The target is the DNA mismatch repair protein MutT from Candidatus Nomurabacteria bacterium.

Target sequence: MVEGERHKLKPCVGVMIWKEGKILLGKRKGSHGQGEYSMPGGHLEFQESFVDCATRETLEESGIKIENIKYLSTSTYCRHENRQDILIGLFADWKENEPKTYDHEKIGEWNWYSLDNLPSPLFYPSELIIDSYKTGKNFYDKE

Starting minibinder sequence: SEEEAREFRTILKMIAGAGQMMQKIDPSPEIKRLWAEAVRLLSELEFKESRATIERVFELLQQQ

The predicted pose of the binder on its target:
């Protein structure tokens, strides 16, 4: 099933960050998911907890600080030819700073959106995390 | 293999279960580290070590 391309598969996080009833999303610009809206996230680094990963990625990508980070979901899905990806979805509260784009080649302007008026289309990993919040489902197995 | 795919999903379900418990039981830093390690080991297809690690997470959660 899963083929270890020298075990380059890394777990990743997506962080659903809340401020005043809205969540943070940015429009992707890079090679994957261009034009789709995603929440902050990235790959887990060596010896990093998921809380540390969420904190680091959010700060690096948007400049904001977060708190009250909690588990939301575990998802696995096949991106490519028997390759399984692992996604940990997290809930967090905004703590301080205004969101800002630091890599304009990878992501556009960050904005806050209510769940009643989400932008379209959503990046699939972010869509799974939002679905988890809405439904209470916390495990997604997409073979 | 089908056996490996089955073990992968079994361990991932255990990881998700521990995550749900951590919503209810505020985990210690050690529990958070081990949980992430179990996920990392699974992503490397180290099934025996990943399972042992997530089992340790459940033990620690039950003691809190």
């Amino acid at each position: 099933m899963v083929e270890g391309e020298r075990h380059k598969l890394k777990p990743c996080v997506g962080v659903m960050i809340w401020k005043e009833g809205k969540i943070l999303l940015g429009k992707r610009k890079g090679s994957h998911g261009q034009g789709e809206y995603s929440m902050p996230g990235g790959h887990l680094e060596f010896q990093e907890s998921f809380v540390d990963c969420a904190t680091r990625e959010t700060l690096e990508e948007s400049g904001i600080k977060i708190e009250n980070i909690k588990y939301l979901s575990t998802s696995t899905y096949c991106r490519h030819e028997n390759r399984q990806d692992i996604l940990i979805g997290l809930f967090a509260d905004w703590k301080e700073n205004e969101p800002k784009t630091y890599d304009h080649e990878k992501i556009g302007e960050w904005n806050w959106y209510s769940l009643d008026n989400l932008p379209s289309p959503l990046f699939y990993p972010s869509e799974l995390i939002i679905d988890s919040y809405k439904t209470g489902k916390n495990f997604y197995d997409k073979e | 293999s089908e056996e490996e795919a089955r073990e992968f999903r079994t361990i991932l379900k255990m990881i998700a279960g521990a995550g749900q418990m951590m919503q209810k039981i505020d985990p210690s830093p050690e529990i958070k580290r081990l949980w992430a390690e179990a996920v990392r080991l699974l992503s490397e297809l180290e099934f025996k070590e990943s399972r042992a690690t997530i089992e340790r997470v459940f033990e620690l959660l039950q003691q809190q």

Every structure and effect described here comes from computational prediction, and none from a binding measurement.

Candidate 1 carries R40H in the binder's second helix, where the arginine hydrogen-bonds to the backbone of target E48. The substitution is predicted to be tolerated, with no real gain, and the starting sequence remains the working design. H40 lies against target L44 and bonds to the backbone of target E45, while binder V39 loses contact with target I86. One backbone hydrogen bond may simply compensate for another.

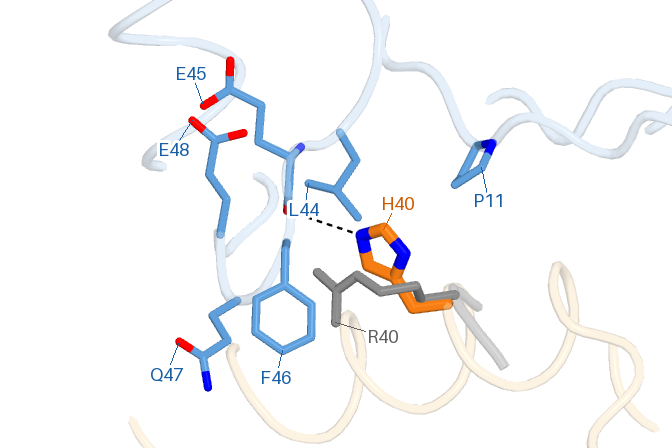
R40H beside target L44, E45 and E48, with the old side chain in gray, the new one in orange and target residues in blue. Here and below, any dashes link polar atoms that lie close in one sampled model; the text goes by what most predictions agree on, which may be fewer bonds.

Candidate 2 introduces Q23R in the first helix. The glutamine rests against target Y71 and hydrogen-bonds to its backbone. The calculation neither favors nor disfavors the change, and it is not kept. R23 only grazes target Y71 and L72, and binder V39 again separates from target I86. The even result suggests that the glutamine's hydrogen bond is dispensable when another long, polar residue takes its place.

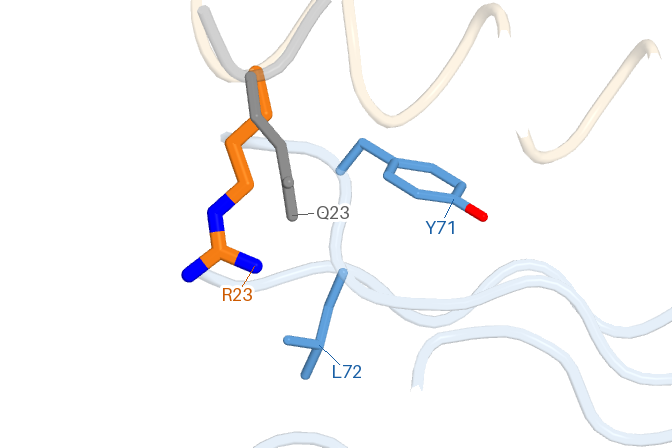
Q23R with target Y71 and L72.

Candidate 3 combines S1V, K13P, Q23E and V39Q. Binder S1 has no consistent partner, K13 lies on target F139, Q23 engages target Y71, and V39 sits among target P11, F50 and I86. The set is predicted to be severely damaging, and no reliable binding mode emerges. Proline may disrupt the first helix, and glutamine brings a polar amide into a hydrophobic patch, but the individual effects cannot be separated.

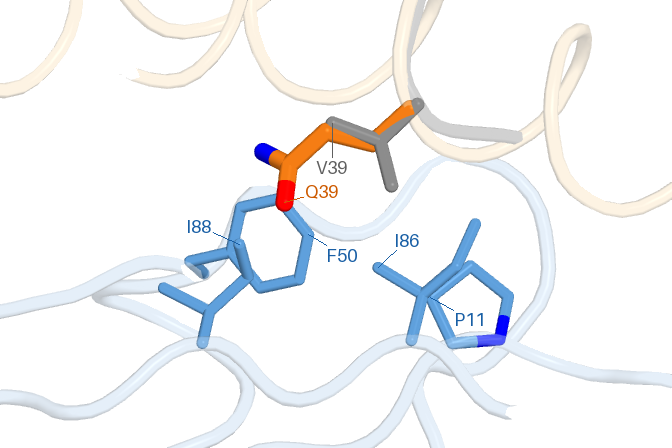
V39Q overlaid on the working design's pose, with target P11, F50, I86 and I88.

Candidate 4 makes the single substitution R9T at a first-helix position that only brushes target D141. It is predicted to destabilize the complex greatly, leaving the binder's placement uncertain. So light a contact does not account for so large a loss. Arginine may supply a useful attraction to the acidic D141, and the β-branched threonine is also less suited to a helix.

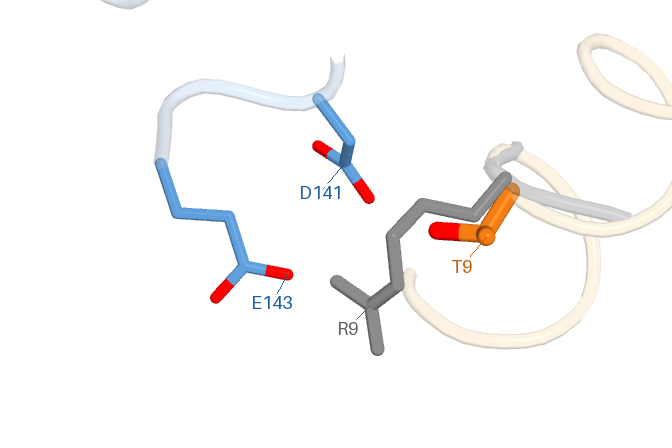
R9T superimposed on the working design's pose, near target D141 and E143.

In candidate 5, E44R reverses a charge at the end of the second helix, where the glutamate lies against target H7 and bonds to it through the binder backbone. This variant underperforms in silico. R44 contacts target K8 instead of H7, and binder R40 picks up target L44 and Q47. Losing H7 and bringing two positive side chains together probably outweigh those additions.

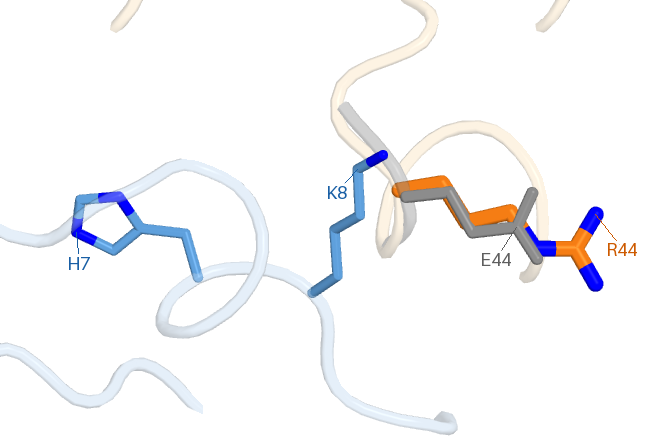
E44R with target H7 and K8.

Candidate 6 contains G19A, Q20N, R40E and L42D. In the first helix, G19 skims target Y71 and Q20 contacts target N138; in the second, R40 bonds to the backbone of target E48 and L42 leans on target I86. The calculation strongly disfavors the combination and yields no dependable pose. Placing carboxylates beside an acidic loop and against an isoleucine is a plausible cause, although neither change is tested alone.

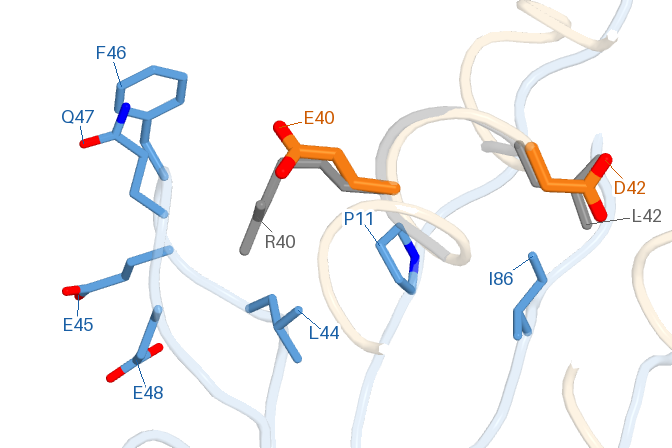
R40E and L42D with target residues including E45, E48 and I86.

Candidate 7 shortens a first-helix side chain through L12V. The leucine spans target T74, T76, I86 and F139. The substitution is expected to reduce affinity. V12 retains T76 and F139 but no longer reaches T74 or I86, and binder R40 loses its bond to the backbone of target E48. Valine appears too short to fill this space against the target's strands.

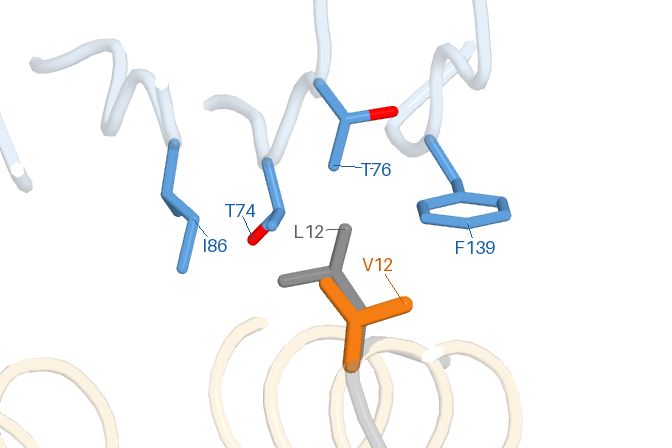
L12V among target T74, T76, I86 and F139.

Candidate 8 replaces the arginine near target D141 with an aromatic residue, R9Y. The change is predicted to be damaging. Y9 rests on target T76 and hydrogen-bonds to target Q84, and binder F8 and S43 both gain contact with target L9. However, binder F8, A16 and R40 give up their interactions with target Q84, F139 and E48, respectively. Tyrosine and threonine both remove the positive charge, which supports the inference that it matters here.

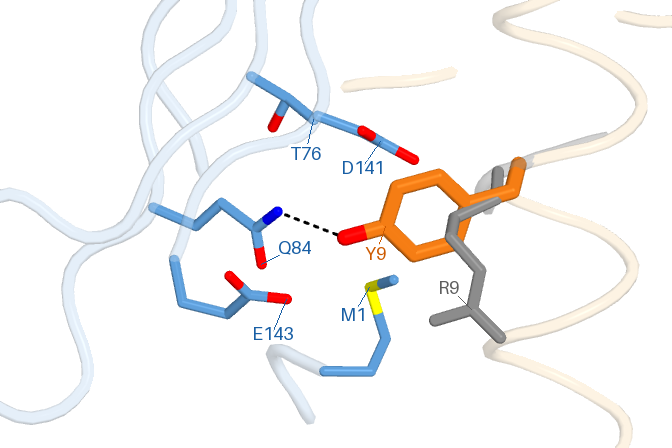
R9Y with nearby target residues including T76, Q84 and D141.

Candidate 9 brings together G19Y, K32Y, A36M and L45Y. Binder G19 lies at the edge of target Y71, K32 is marginally in contact with target S49 and V51, A36 sits against target F50, and L45, in the loop after the second helix, touches target H7. The variant underperforms by a wide margin in silico, with no trustworthy model of the complex. Each substitution adds bulk, so crowding is possible, particularly where glycine and alanine face target rings, but no single position can be blamed.

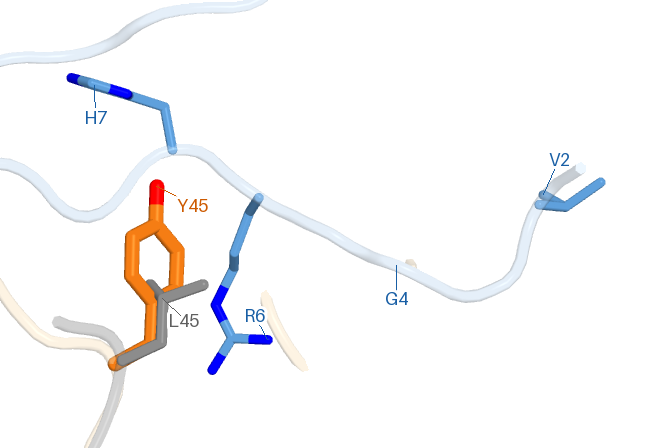
L45Y near target V2, G4, R6 and H7.

Candidate 10 comprises K13R, Q23R, L42K and E44D, at binder positions that contact target F139, Y71, I86 and H7, respectively. Together they are predicted to destabilize the complex severely, and the binder finds no convincing position. Q23R is tolerated alone, so it is unlikely to be the sole cause. L42K is chemically the most suspect, since it puts a charge against the nonpolar I86, though this remains unproven.

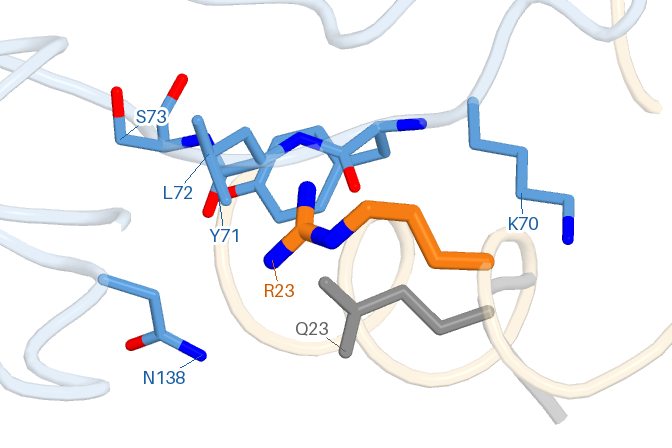
Q23R laid onto the working design's pose, with target K70, Y71, L72, S73 and N138.

Candidate 11 carries R9A, G19I, Q20R and R40N. The original R9 and G19 lightly touch target D141 and Y71, Q20 rests on target N138, and R40 bonds to the backbone of target E48. A large loss of affinity is expected, and the calculation cannot place the binder with confidence. Removal of R9 fits the earlier losses at that position, but the other substitutions may also contribute.

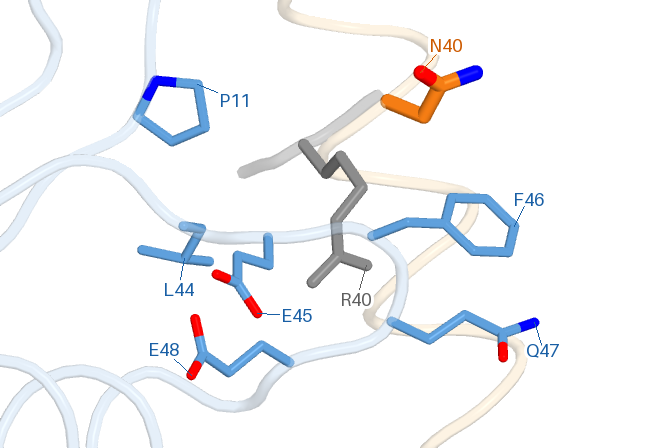
R40N beside the target segment from L44 to E48.

Candidate 12 tests Q23L, exchanging the amide that contacts and hydrogen-bonds to target Y71 for a hydrocarbon. It is heavily disfavored by the calculation. L23 still lies against Y71 but cannot bond to its backbone. Farther away, binder F8 and L45 gain target L9, while F8 loses target Q84, V39 loses target P11, and S43 loses its bond to the L9 backbone. Because arginine also forgoes the Y71 bond without penalty, the likelier problem is the loss of polarity or the wider rearrangement.

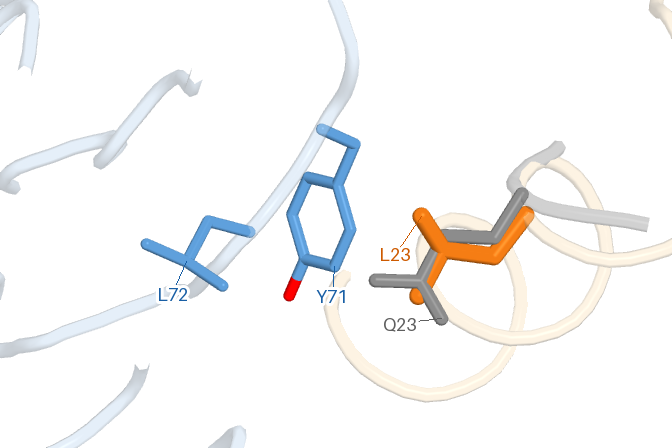
Q23L next to target Y71 and L72.

Candidate 13 introduces K32N in the second helix, where the lysine only grazes target S49 and V51. The substitution is predicted to stabilize the complex substantially, and this candidate becomes the working design. N32 touches the same residues just as lightly, so the contacts do not explain the gain. A shorter, neutral side chain may be easier to accommodate at this edge, or may influence the binder's own fold.

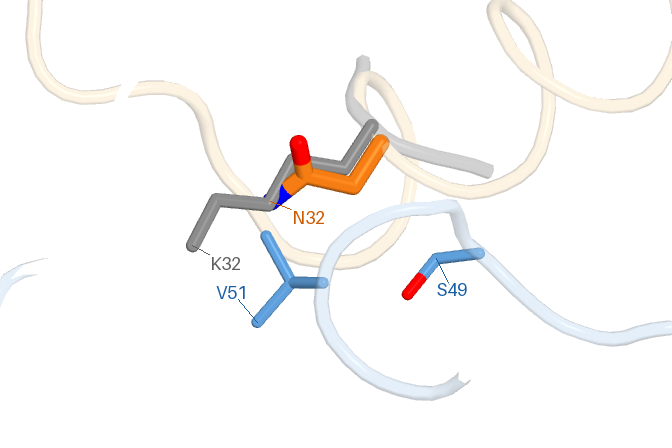
K32N with target S49 and V51.

Candidate 14 revisits Q23R, now in the presence of N32, with the glutamine still bonded to the backbone of target Y71. It outperforms the working design in silico and replaces it. R23 lies against target Y71 and F91, and binder Q20 also comes into contact with Y71. Arginine's long chain and flat, charged tip suit aromatic surfaces, which probably accounts for the gain. The same substitution made no difference in candidate 2, so its value seems to depend on how the rest of the binder is seated.

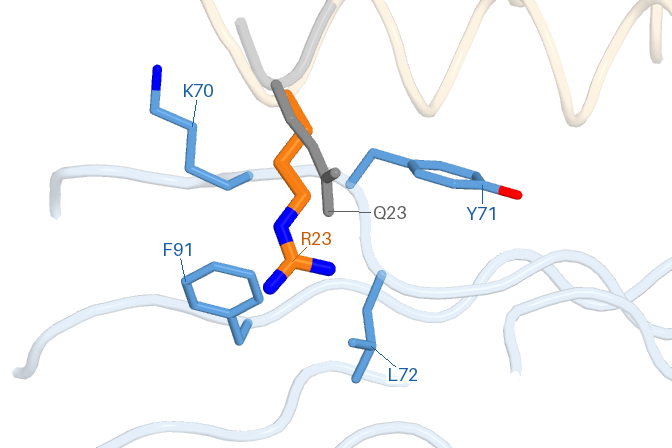
Q23R with target K70, Y71, L72 and F91.

Candidate 15 makes W35F in the second helix, where the tryptophan nestles among target F50, Y71 and I88. The smaller ring is predicted to be tolerated but offers no advantage, so W35 stays. F35 preserves the same contacts, suggesting that this hydrophobic site needs a sizeable nonpolar ring rather than indole specifically.

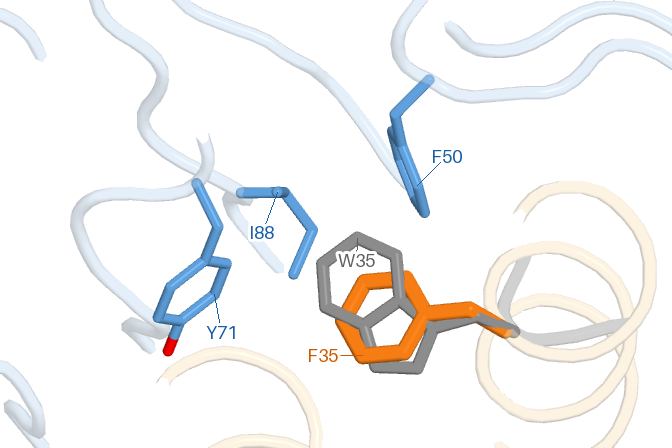
W35F among target F50, Y71 and I88.

In candidate 16, R23H replaces the arginine that lies across target Y71 and F91. Affinity is expected to fall, and R23 is retained. H23 touches target K70 and restores a hydrogen bond to the Y71 backbone, but gives up the packing against both aromatic residues. As with glutamine, that bond appears to be worth less in this background than arginine's reach.

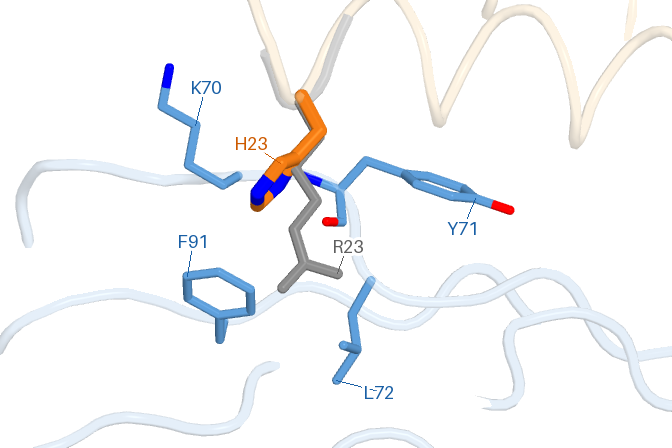
R23H with target K70, Y71, L72 and F91.

Candidate 17 combines S1G, A5R, A16H and I25V, at the N terminus and along the first helix. Binder S1 and A5 have no persistent partners, A16 contacts target T74 and F139, and the backbone of I25 hydrogen-bonds to target K70. The set is predicted to be advantageous and is adopted as the working design. H16 bonds to target Y71 and the backbone of N138 while resting on N138 and F139. G1 only brushes target E3, and R5 and V25 make no lasting contact. Binder F8 gains target T76 and R23 gains a bond to N138, whereas Q20 withdraws from Y71 and N138. Histidine, able both to pack and to hydrogen-bond, is the most plausible contributor, but no variant isolates it.

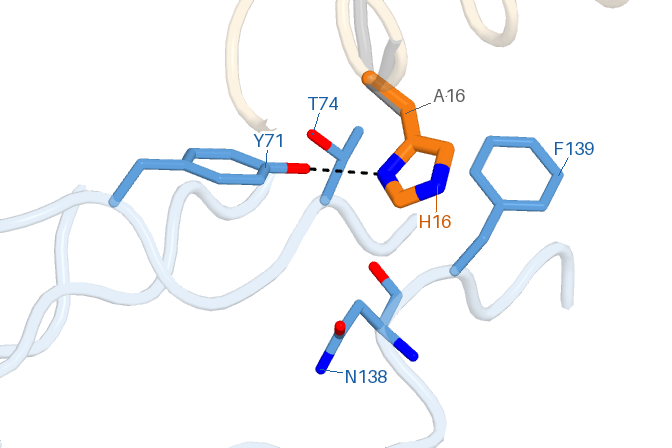
A16H with target Y71, T74, N138 and F139.

Candidate 18 contains F8M, L12M, R33S and V39T. Binder F8 covers target L9, T76 and I86, L12 contacts target T74, T76 and F139, R33 skims target S49, and V39 sits on target F50 and I86. The calculation disfavors this combination, and it is set aside. M8 merely grazes target Q84, S33 has no steady partner, and binder R23 loses its bond to target N138. M12 keeps the leucine's contacts and adds I86, while T39 keeps those of valine. Lost aromatic packing at position 8 and a hydroxyl in the nonpolar patch at position 39 are both possible explanations.

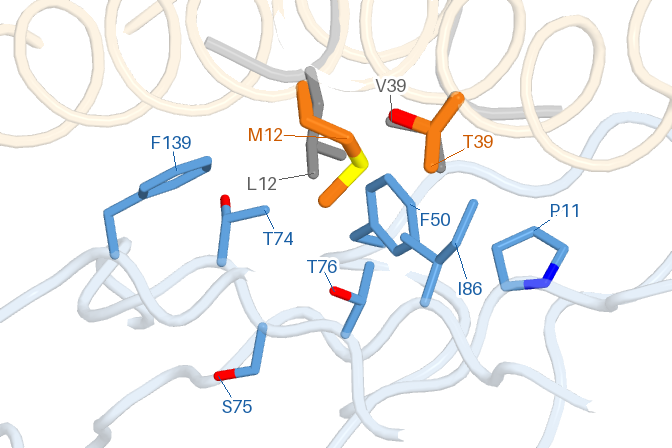
L12M and V39T with target residues including F50, T74, T76, I86 and F139.

Candidate 19 makes the conservative substitution K13R, where the lysine lies along target F139. It is expected to leave affinity essentially unchanged, and the working design keeps K13. R13 contacts F139 as well, probably because either side chain can lay its aliphatic stem against the ring.

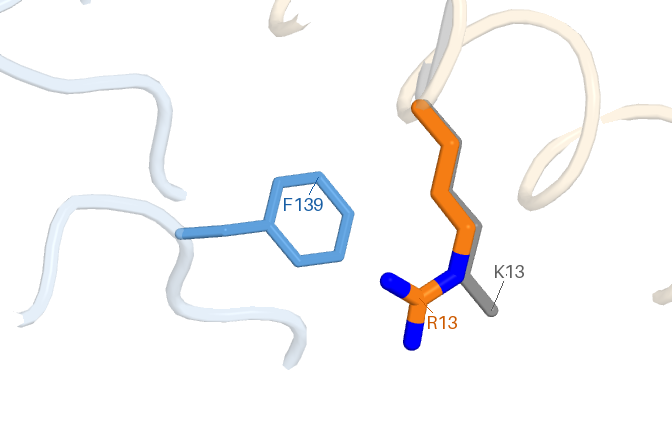
K13R beside target F139.

The best design overall is candidate 17, which carries S1G, A5R, A16H, Q23R, I25V and K32N. It is strongly favored over the starting sequence by the calculation, and its interface is modelled with confidence.

Final sequence: GEEERREFRTILKMIHGAGQMMRKVDPSPEINRLWAEAVRLLSELEFKESRATIERVFELLQQQ

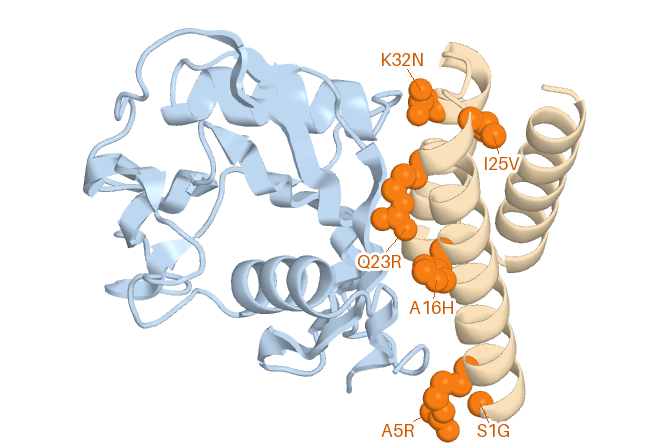
The whole final complex, with the target in pale blue, the binder in pale orange and the side chains that differ from the start as orange spheres.

For this target, the predictions favor a nonpolar core presented by two helices. Binder F8 and L12 cover target L9, T74, T76, I86 and F139, with leucine preferred to the shorter valine at position 12. Binder W35, A36, V39 and L42 cover the patch formed by target F50, Y71, I86 and I88, and either tryptophan or phenylalanine serves at position 35. Binder S43 and L45 extend the interface toward target V2, L9 and P11.

Around that core, the predictions favor arginine at position 9, which forms a salt bridge with target D141 in the final model, and lysine or arginine at position 13 against target F139. They also favor asparagine over lysine at position 32 and, with it, arginine at position 23 to reach target Y71, F91 and N138. Histidine at position 16 links target Y71, N138 and F139, although its support comes from a combined change. The substitutions to avoid are those that remove R9, shorten L12, put leucine or histidine at position 23, or place arginine at position 44. Polar or charged residues at positions 39 and 42, added bulk at positions 19 and 36, and proline in the first helix also appear unfavorable, though these are tested only in combination.